# Substitutions in a nanobody against ArsR

The target is the regulatory protein ArsR, from the Terrabacteria group.

Target sequence: MKTNCNHPRHGLNSVIHSPVRLSIMAALASGGETDFHFLRDTIEVSDSLLSKHISTLESAEFVEVIKGYVGKRPCTWYTLTEKGSSAFRDYRRTLKQIVENETAD

Starting nanobody, numbered sequentially along the chain: QLQLVETGGGLVKPGGSLRLSCVVSGFTVYKYAMAWVRQAPGKELEWVSSIIGRSGLIYYEDSVKGRFTISTDNAKNTLYLQMSSLKPEDTAVYYCARMTGGDSERAYWGQGTQVTVSS

A model of the two together, with the target as the first chain:
């Protein structure tokens, strides 16, 4: 097998390429600030699984975690960073190339 | 550029009703936590109510529960505050705000609308 690095899969972001993390990025891609309850319920995961994958995305600087309050109630929100938005756009483009069997050259 | 424009204030007698509107441009209301806050003359800002657009969660300050109703019309990108059973202590300038996680330091504010409750 030839070791050519031009196949589009080499550009596929491995931090995003996880069923749960892809789902998180997609849910946040519409912009704005998404609260913990909506995100958890939309992607249908446990509190701990959501927190784990959010930590991974935050460490990659793709997601900003915003802790604050509504009145006296503590609340957590998430938003894509500019880096995250760009990375997800590139991820979608690369995935499309792989799925549609398009050349990367 | 972000704009929040409050309207609907006025002079009303105790027990009366008003509906405040906040027309928003530059961002989509349902994608953020939106709030009404108020400031009486010579007093600090007081949080009144919030709606979290995506989850639909709604919260009220204790003194306005049962009298005030926060809502949105997403087609018009507009936030509302329906106020009923108004009292003199509700007299204030009312501001519409987009709150980043409820943090006032990161909020965007409108110009405010005056509500005066007086005999």
């Amino acid at each position: 097998m030839k070791t050519n690095c031009n196949h589009p899969r080499h550009g596929l972001n491995s931090v995003i390429h996880s069923p749960v993390r892809l789902s998180i990025m997609a849910a946040l891609a519409s912009g704005g600030e998404t609260d913990f309850h909506f995100l958890r319920d939309t992607i249908e995961v446990s509190d701990s699984l959501l927190s784990k994958h959010i930590s991974t995305l935050e460490s990659a600087e793709f997601v900003e975690v915003i802790k604050g309050y509504v009145g006296k109630r503590p609340c957590t929100w998430y938003t894509l960073t500019e880096k995250g938005s760009s990375a997800f756009r590139d991820y979608r483009r690369t995935l499309k190339q792989i799925v549609e069997n398009e050349t990367a050259d | 550029q972000l704009q929040l424009v409050e309207t609907g204030g006025g002079l009303v007698k105790p027990g009366g009703s008003l509906r405040l509107s906040c027309v928003v441009s530059g961002f989509t209301v349902y994608k953020y936590a939106m709030a009404w806050v108020r400031q009486a003359p010579g007093k600090e800002l007081e949080w009144v109510s919030s709606i979290i657009g995506r989850s639909g969660l709604i919260y009220y300050e204790d003194s306005v529960k049962g009298r005030f109703t926060i809502s949105t019309d997403n087609a018009k990108n507009t936030l509302y505050l329906q106020m009923s059973s108004l009292k003199p202590e509700d007299t204030a300038v009312y501001y519409c705000a987009r709150m980043t996680g409820g943090d006032s330091e990161r909020a965007y504010w409108g110009q405010g609308t005056q509500v005066t409750v007086s005999s």

All structures and outcomes here are computed predictions, with no measurements behind them.

## I52V and S55R

Binder I52 rests against target D35 and W77, while S55, also in CDR2, hydrogen-bonds to target D35 and touches F38. Imagine the starting design with I52V and S55R. How would its affinity compare?

Result: Predicted affinity is lower, so the start remains the running best. The candidate cannot be placed reliably. Valine may cover less surface, or arginine may crowd the serine's site.

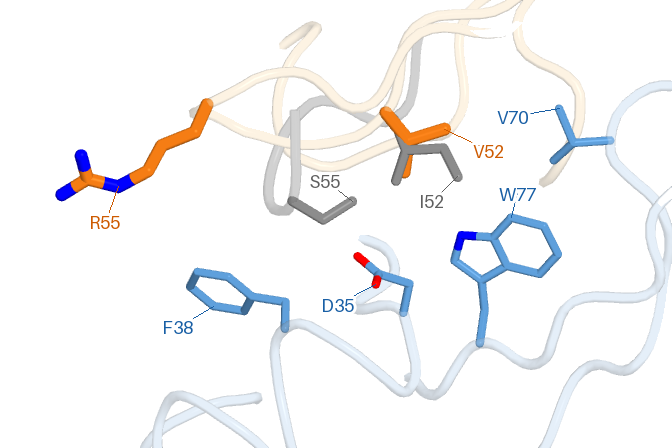
S55R and I52V near target D35, F38, V70 and W77, with old side chains gray, new ones orange and target residues blue. Dashes in these pictures mark polar contacts in a single prediction; the text follows the consensus of the predictions, so the two can differ.

## S55K and Y59Q

Binder S55 bonds to target D35, and binder Y59 lies against target V70 and R73. Are S55K and Y59Q likely to hurt?

Result: Yes, predicted binding suffers badly, and no dependable pose emerges. Lysine may be too long to replace serine's bond, and glutamine lacks tyrosine's broad ring.

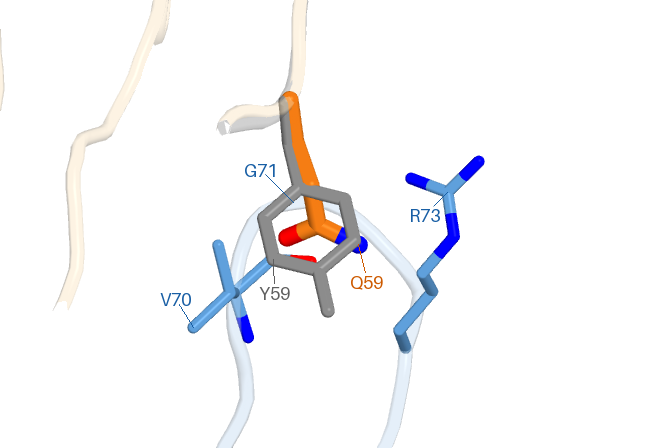
Y59Q beside target V70, G71 and R73.

## R54I and G102P

In CDR2, R54 hydrogen-bonds to target S30, T34 and the G31 backbone, and leans on F38. In CDR3, G102 pairs backbones with target Y69. Is R54I with G102P an upgrade?

Result: No, a large predicted downgrade, with uncertain contacts. Isoleucine cannot make arginine's side-chain hydrogen bonds, a plausible cause, though the pair does not isolate it.

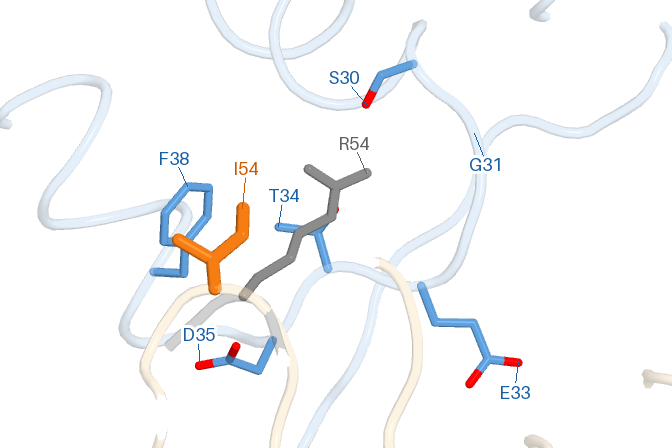
R54I among target S30, G31, T34 and F38.

## I52L, R54N and G101A

Binder I52 touches target D35 and W77, binder R54 grips the target's S30–T34 loop, and binder G101 pairs backbones with target Y69. Is the I52L, R54N, G101A candidate a poorer binder than the running best?

Result: Yes, it is predicted to be far poorer. Its placement is unresolved, but asparagine, although polar, may be too short to span the loop.

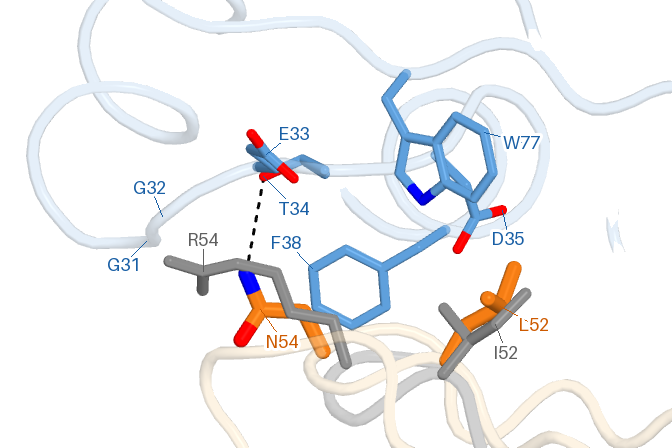
R54N and I52L near target T34, D35, F38 and W77.

## Y32M and T100H

In CDR1, Y32 covers target G32 and E33. In CDR3, T100 hydrogen-bonds to target E33 and touches I66. How would affinity compare with Y32M and T100H?

Result: Computed affinity is much lower, without a trustworthy pose. Methionine gives up a flat aromatic face, and histidine may be too bulky here.

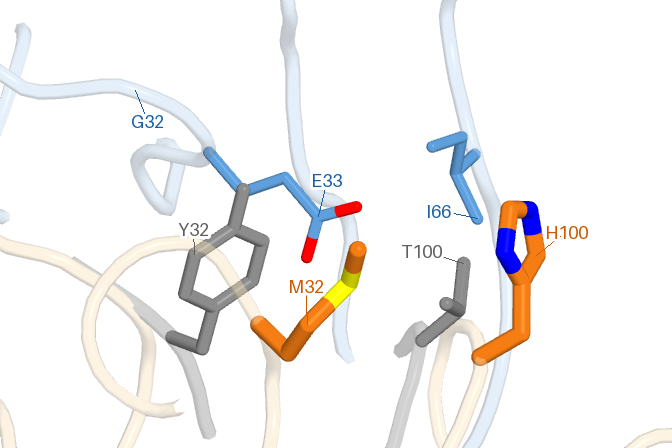
T100H and Y32M beside target G32, E33 and I66.

## K31R, R54I and T100P

In CDR1, K31 hydrogen-bonds to the target backbone at S30 and E33. Binder R54 and T100 bond to the same loop. Would K31R, R54I and T100P harm the interaction?

Result: Yes, the predicted harm is severe, and the new contacts are unclear. K31R preserves charge, so suspicion falls more readily on losing R54 again.

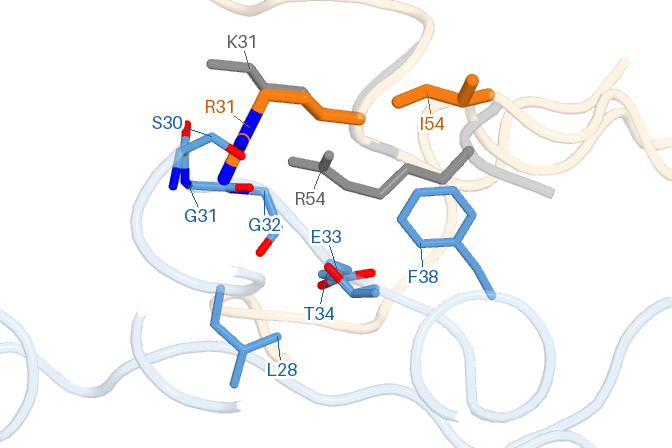
R54I and K31R near target S30, G31, E33, T34 and F38.

## Y30G, T100P and G102P

In CDR1, Y30 has no lasting target contact. Binder T100 meets target E33 and I66, and binder G102 bonds to target Y69. Do Y30G, T100P and G102P make an upgrade?

Result: Yes, a predicted upgrade, and all three carry forward. Binder G30 stays out of contact, P100 only grazes target Y69 and W77, and binder P102 settles against target E33 and W77. Binder K31, I52 and R54 gain contacts with target G32, V70 and E33 respectively, while binder Y59 leaves V70.

The prolines may stiffen CDR3 in a useful shape, though Y30G could also contribute. Each appeared earlier alongside R54I, which strengthens the case against that substitution.

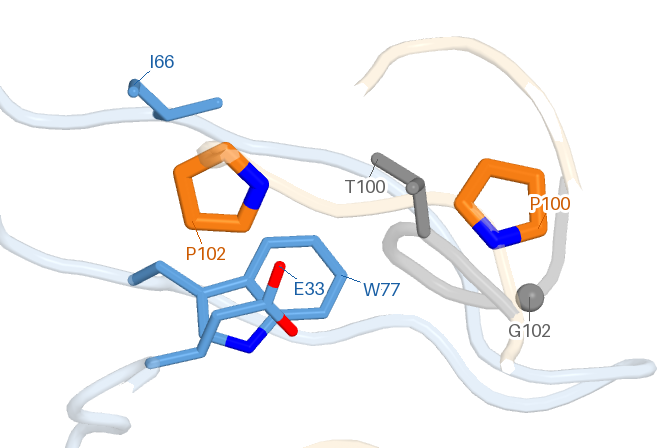
G102P and T100P beside target E33, I66 and W77.

## R54I and L57R

Binder R54 now also bonds to the target's A27 backbone, and L57 in CDR2 rests on target H37. Do R54I and L57R give a poorer binder?

Result: Yes, far poorer in prediction, with no settled placement. The pair probably removes hydrogen bonds at one site and puts charge into nonpolar packing at the other.

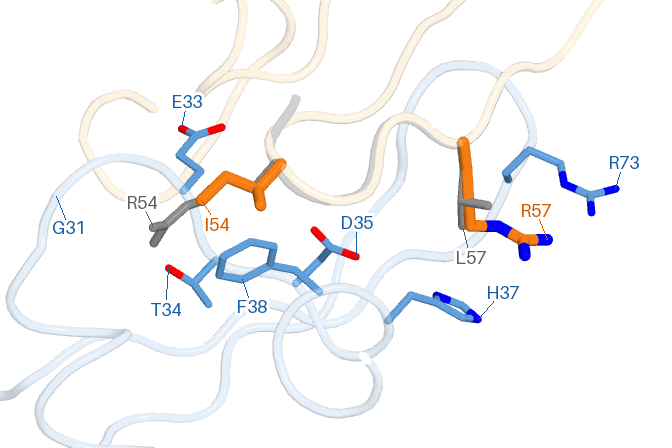
R54I and L57R near target G31, T34, H37 and F38.

## S50D and D103H

In CDR2, S50 just brushes target V70, while D103 in CDR3 has no consistent partner. Imagine adding S50D and D103H. Where does affinity go?

Result: Predicted affinity rises, making this the running best. Binder D50 touches target V70 and forms a salt bridge with R73, while binder H103 lies against target G32 and E33. Binder W47, I52 and P102 add packing with target V70, R73 and I66 respectively. Charge pairing and extra packing may both help, but their shares are unknown.

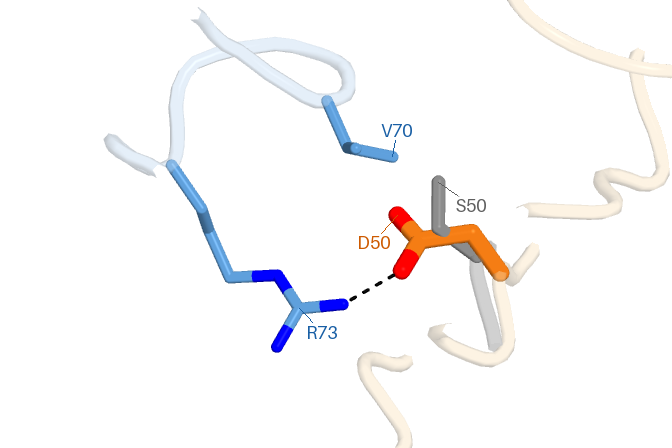
S50D beside target V70 and R73.

## R54I and L57R with D50 and H103 in place

Binder R54 still holds the target loop, and binder L57 still meets target H37. Are R54I and L57R likely to hurt in this setting?

Result: Yes, modelled binding falls sharply and the pose is uncertain. The added contacts apparently cannot compensate.

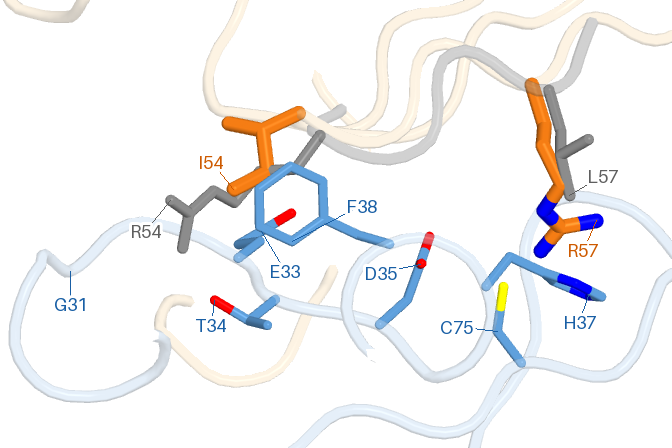
R54I and L57R among target T34, D35, H37 and F38.

## D50L, R54H and G101S

Binder D50 pairs with target R73, binder R54 bonds to the loop, and binder G101 skims target E33 and W77. Are D50L, R54H and G101S an upgrade?

Result: No, a steep predicted downgrade, lacking a reliable pose. Leucine removes a charge, and histidine probably cannot match arginine's reach.

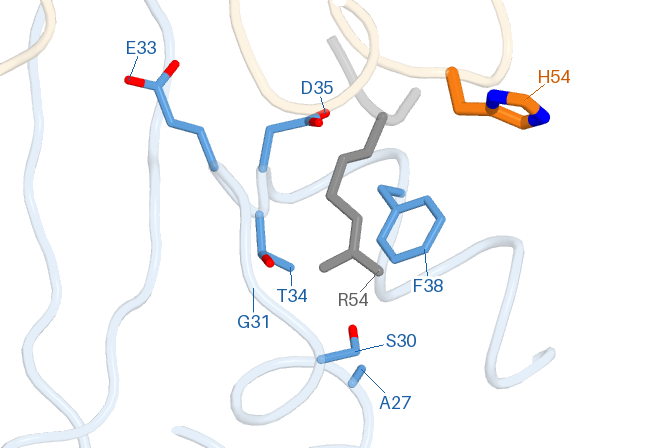
R54H near target A27, S30, G31, T34 and F38.

## K31I, D50N and Y59R

Binder K31 contacts target S30, G32 and E33, while binder D50 and Y59 both meet target R73. Is the K31I, D50N, Y59R candidate a poorer binder?

Result: Yes, it is expected to be much poorer. Its contacts cannot be assigned, but isoleucine loses lysine's hydrogen-bonding tip, and the other substitutions may make the surface facing target R73 too positive.

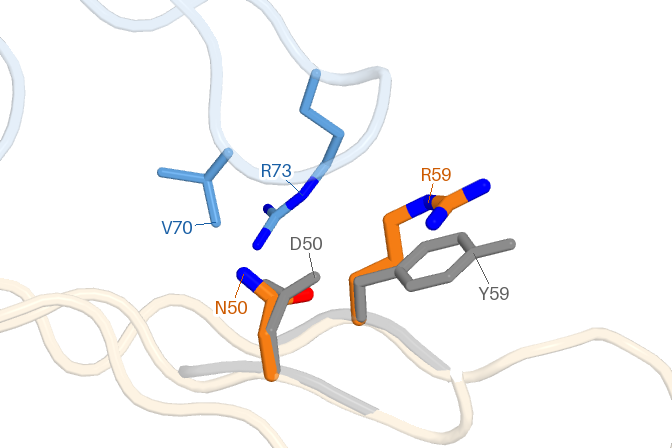
Y59R and D50N beside target V70 and R73.

## M99G and H103D

In CDR3, M99 scarcely reaches target V70, and binder H103 rests on target G32 and E33. How would affinity compare with M99G and H103D, which restores the starting aspartate?

Result: Predicted affinity is higher, and both substitutions carry forward. Neither new residue keeps a target contact, but the pose shifts. Binder A33 moves from target V70 to W77, binder I52 gains a backbone hydrogen bond with W77, and binder R54 presses against target T34. Binder K31 leaves target G32, and binder D50 loses its salt bridge.

Glycine may let the loop reseat, though the contacts do not settle the cause. Neither H103 nor that salt bridge appears essential.

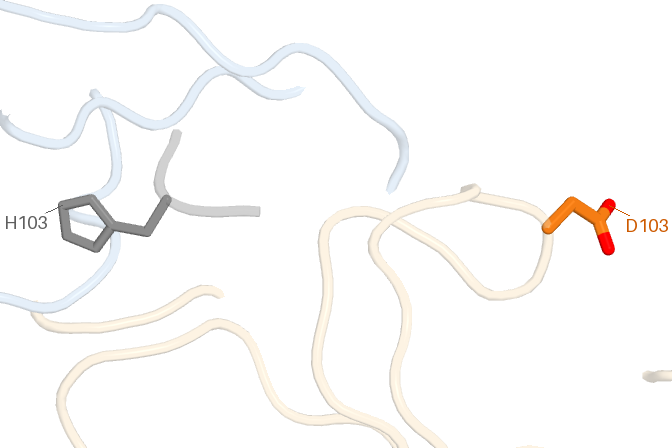
H103D, with no target residue close enough to draw.

## R54Y and P100F

Binder R54 now bonds to target A27, T34 and D35. Binder P100 sits against target I66 and W77 and pairs backbones with Y69. Would R54Y and P100F hurt?

Result: Yes, the computed loss is large, with no convincing pose. Tyrosine is unlikely to reproduce arginine's bonds, and phenylalanine trades proline's rigidity for bulk.

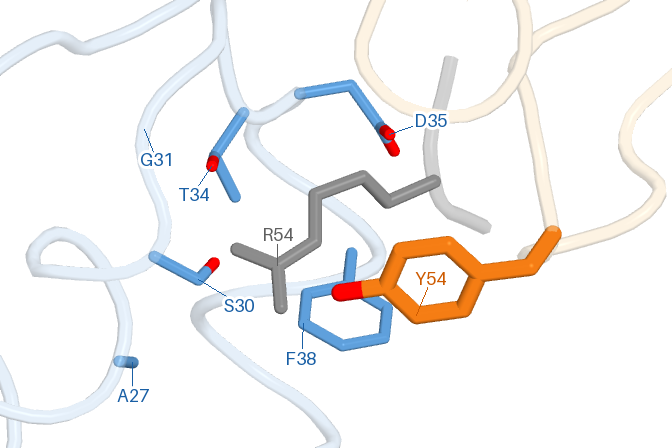
R54Y near target A27, T34, D35 and F38.

## R54I, L57R and A107F

Binder R54 and L57 lie against target F38 and H37 respectively, while A107 in CDR3 has no regular contact. Is combining R54I, L57R and A107F an upgrade?

Result: No, a major predicted downgrade, with placement in doubt. The first two substitutions already fare badly together, and A107F does not rescue them.

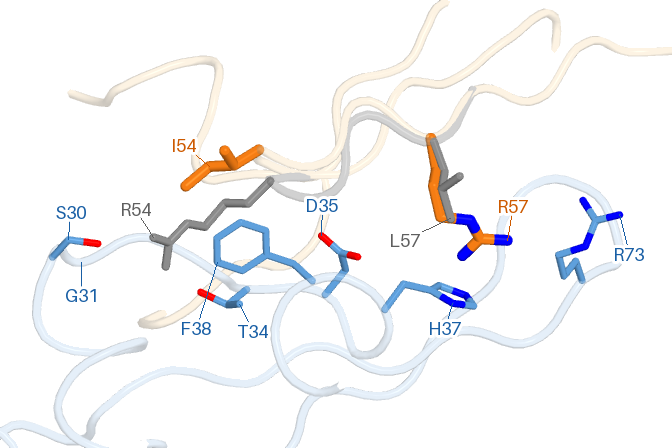
R54I and L57R beside target T34, D35, H37 and F38.

## Y32S and S55K

Binder Y32 covers target G32 and E33, while binder S55 bonds to target D35 and nestles against H37 and F38. Do Y32S and S55K make a poorer binder?

Result: Yes, far poorer as modelled, with unresolved contacts. Serine may cover too little of the loop, while lysine may overfill a tight site.

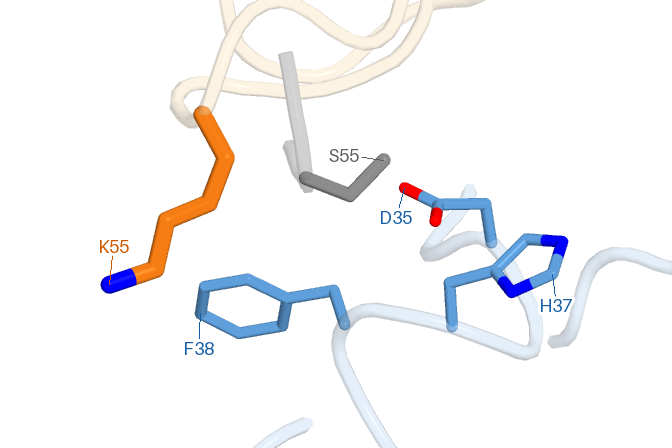
S55K near target D35, H37 and F38.

## S55G and L57R

Binder S55 bonds to target D35, and binder L57 touches target H37. Imagine S55G with L57R. How would affinity compare?

Result: Predicted affinity is far lower, and no clear pose emerges. Glycine removes the hydroxyl, and arginine may suit H37 less well than leucine does. Either could be responsible.

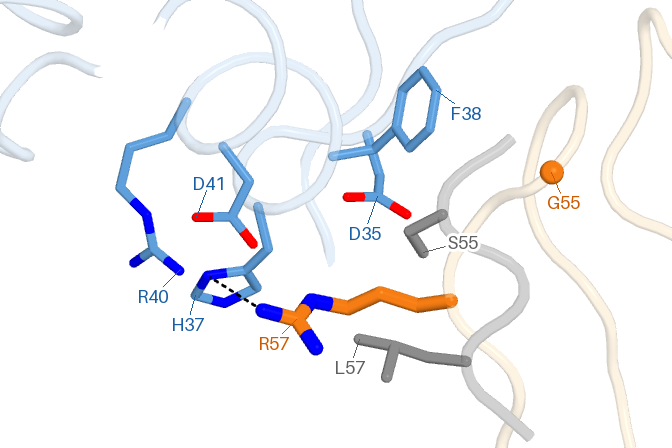
L57R and S55G near target D35, H37, F38 and R40.

## The overall best and what ArsR wants

The best design carries Y30G, S50D, M99G, T100P and G102P. Its interface is confidently modelled, and it is predicted to bind far better than the start.

Final sequence: QLQLVETGGGLVKPGGSLRLSCVVSGFTVGKYAMAWVRQAPGKELEWVSDIIGRSGLIYYEDSVKGRFTISTDNAKNTLYLQMSSLKPEDTAVYYCARGPGPDSERAYWGQGTQVTVSS

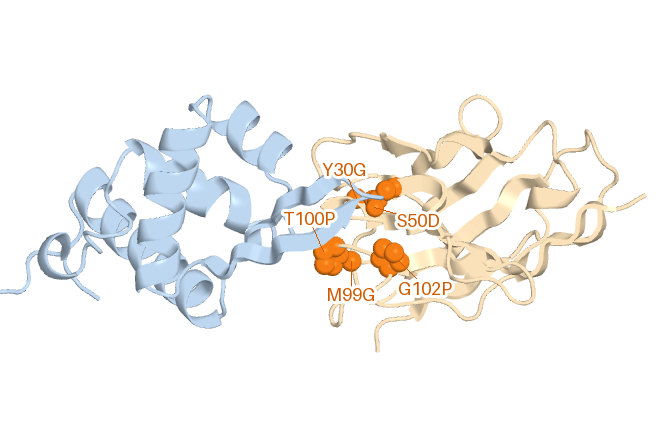
The final complex, with the target pale blue, the binder pale orange and side chains that differ from the start as orange spheres.

The predictions favor a CDR2 with long, hydrogen-bonding R54 at target A27, T34 and D35, and small, polar S55 beside D35. Around them, binder I52 and L57 supply aliphatic packing against target V70 and H37. Binder D50, aromatic Y59 and framework W47 cover the target's V70–R73 stretch.

In CDR1, they favor hydrogen-bonding K31 and aromatic Y32 along the target's S30–E33 loop, with small binder A33 against target W77. In CDR3, they favor glycine at 99 and prolines at 100 and 102, with P100 against target I66, Y69 and W77. Binder R106 supplies a positive charge for target E33 and E64.

They disfavor replacing binder R54, S55 or L57, removing the rings at 32 and 59, and putting an aromatic side chain at 100. Every candidate combines substitutions, so each single-position preference is an inference, with the most repeated support for keeping R54.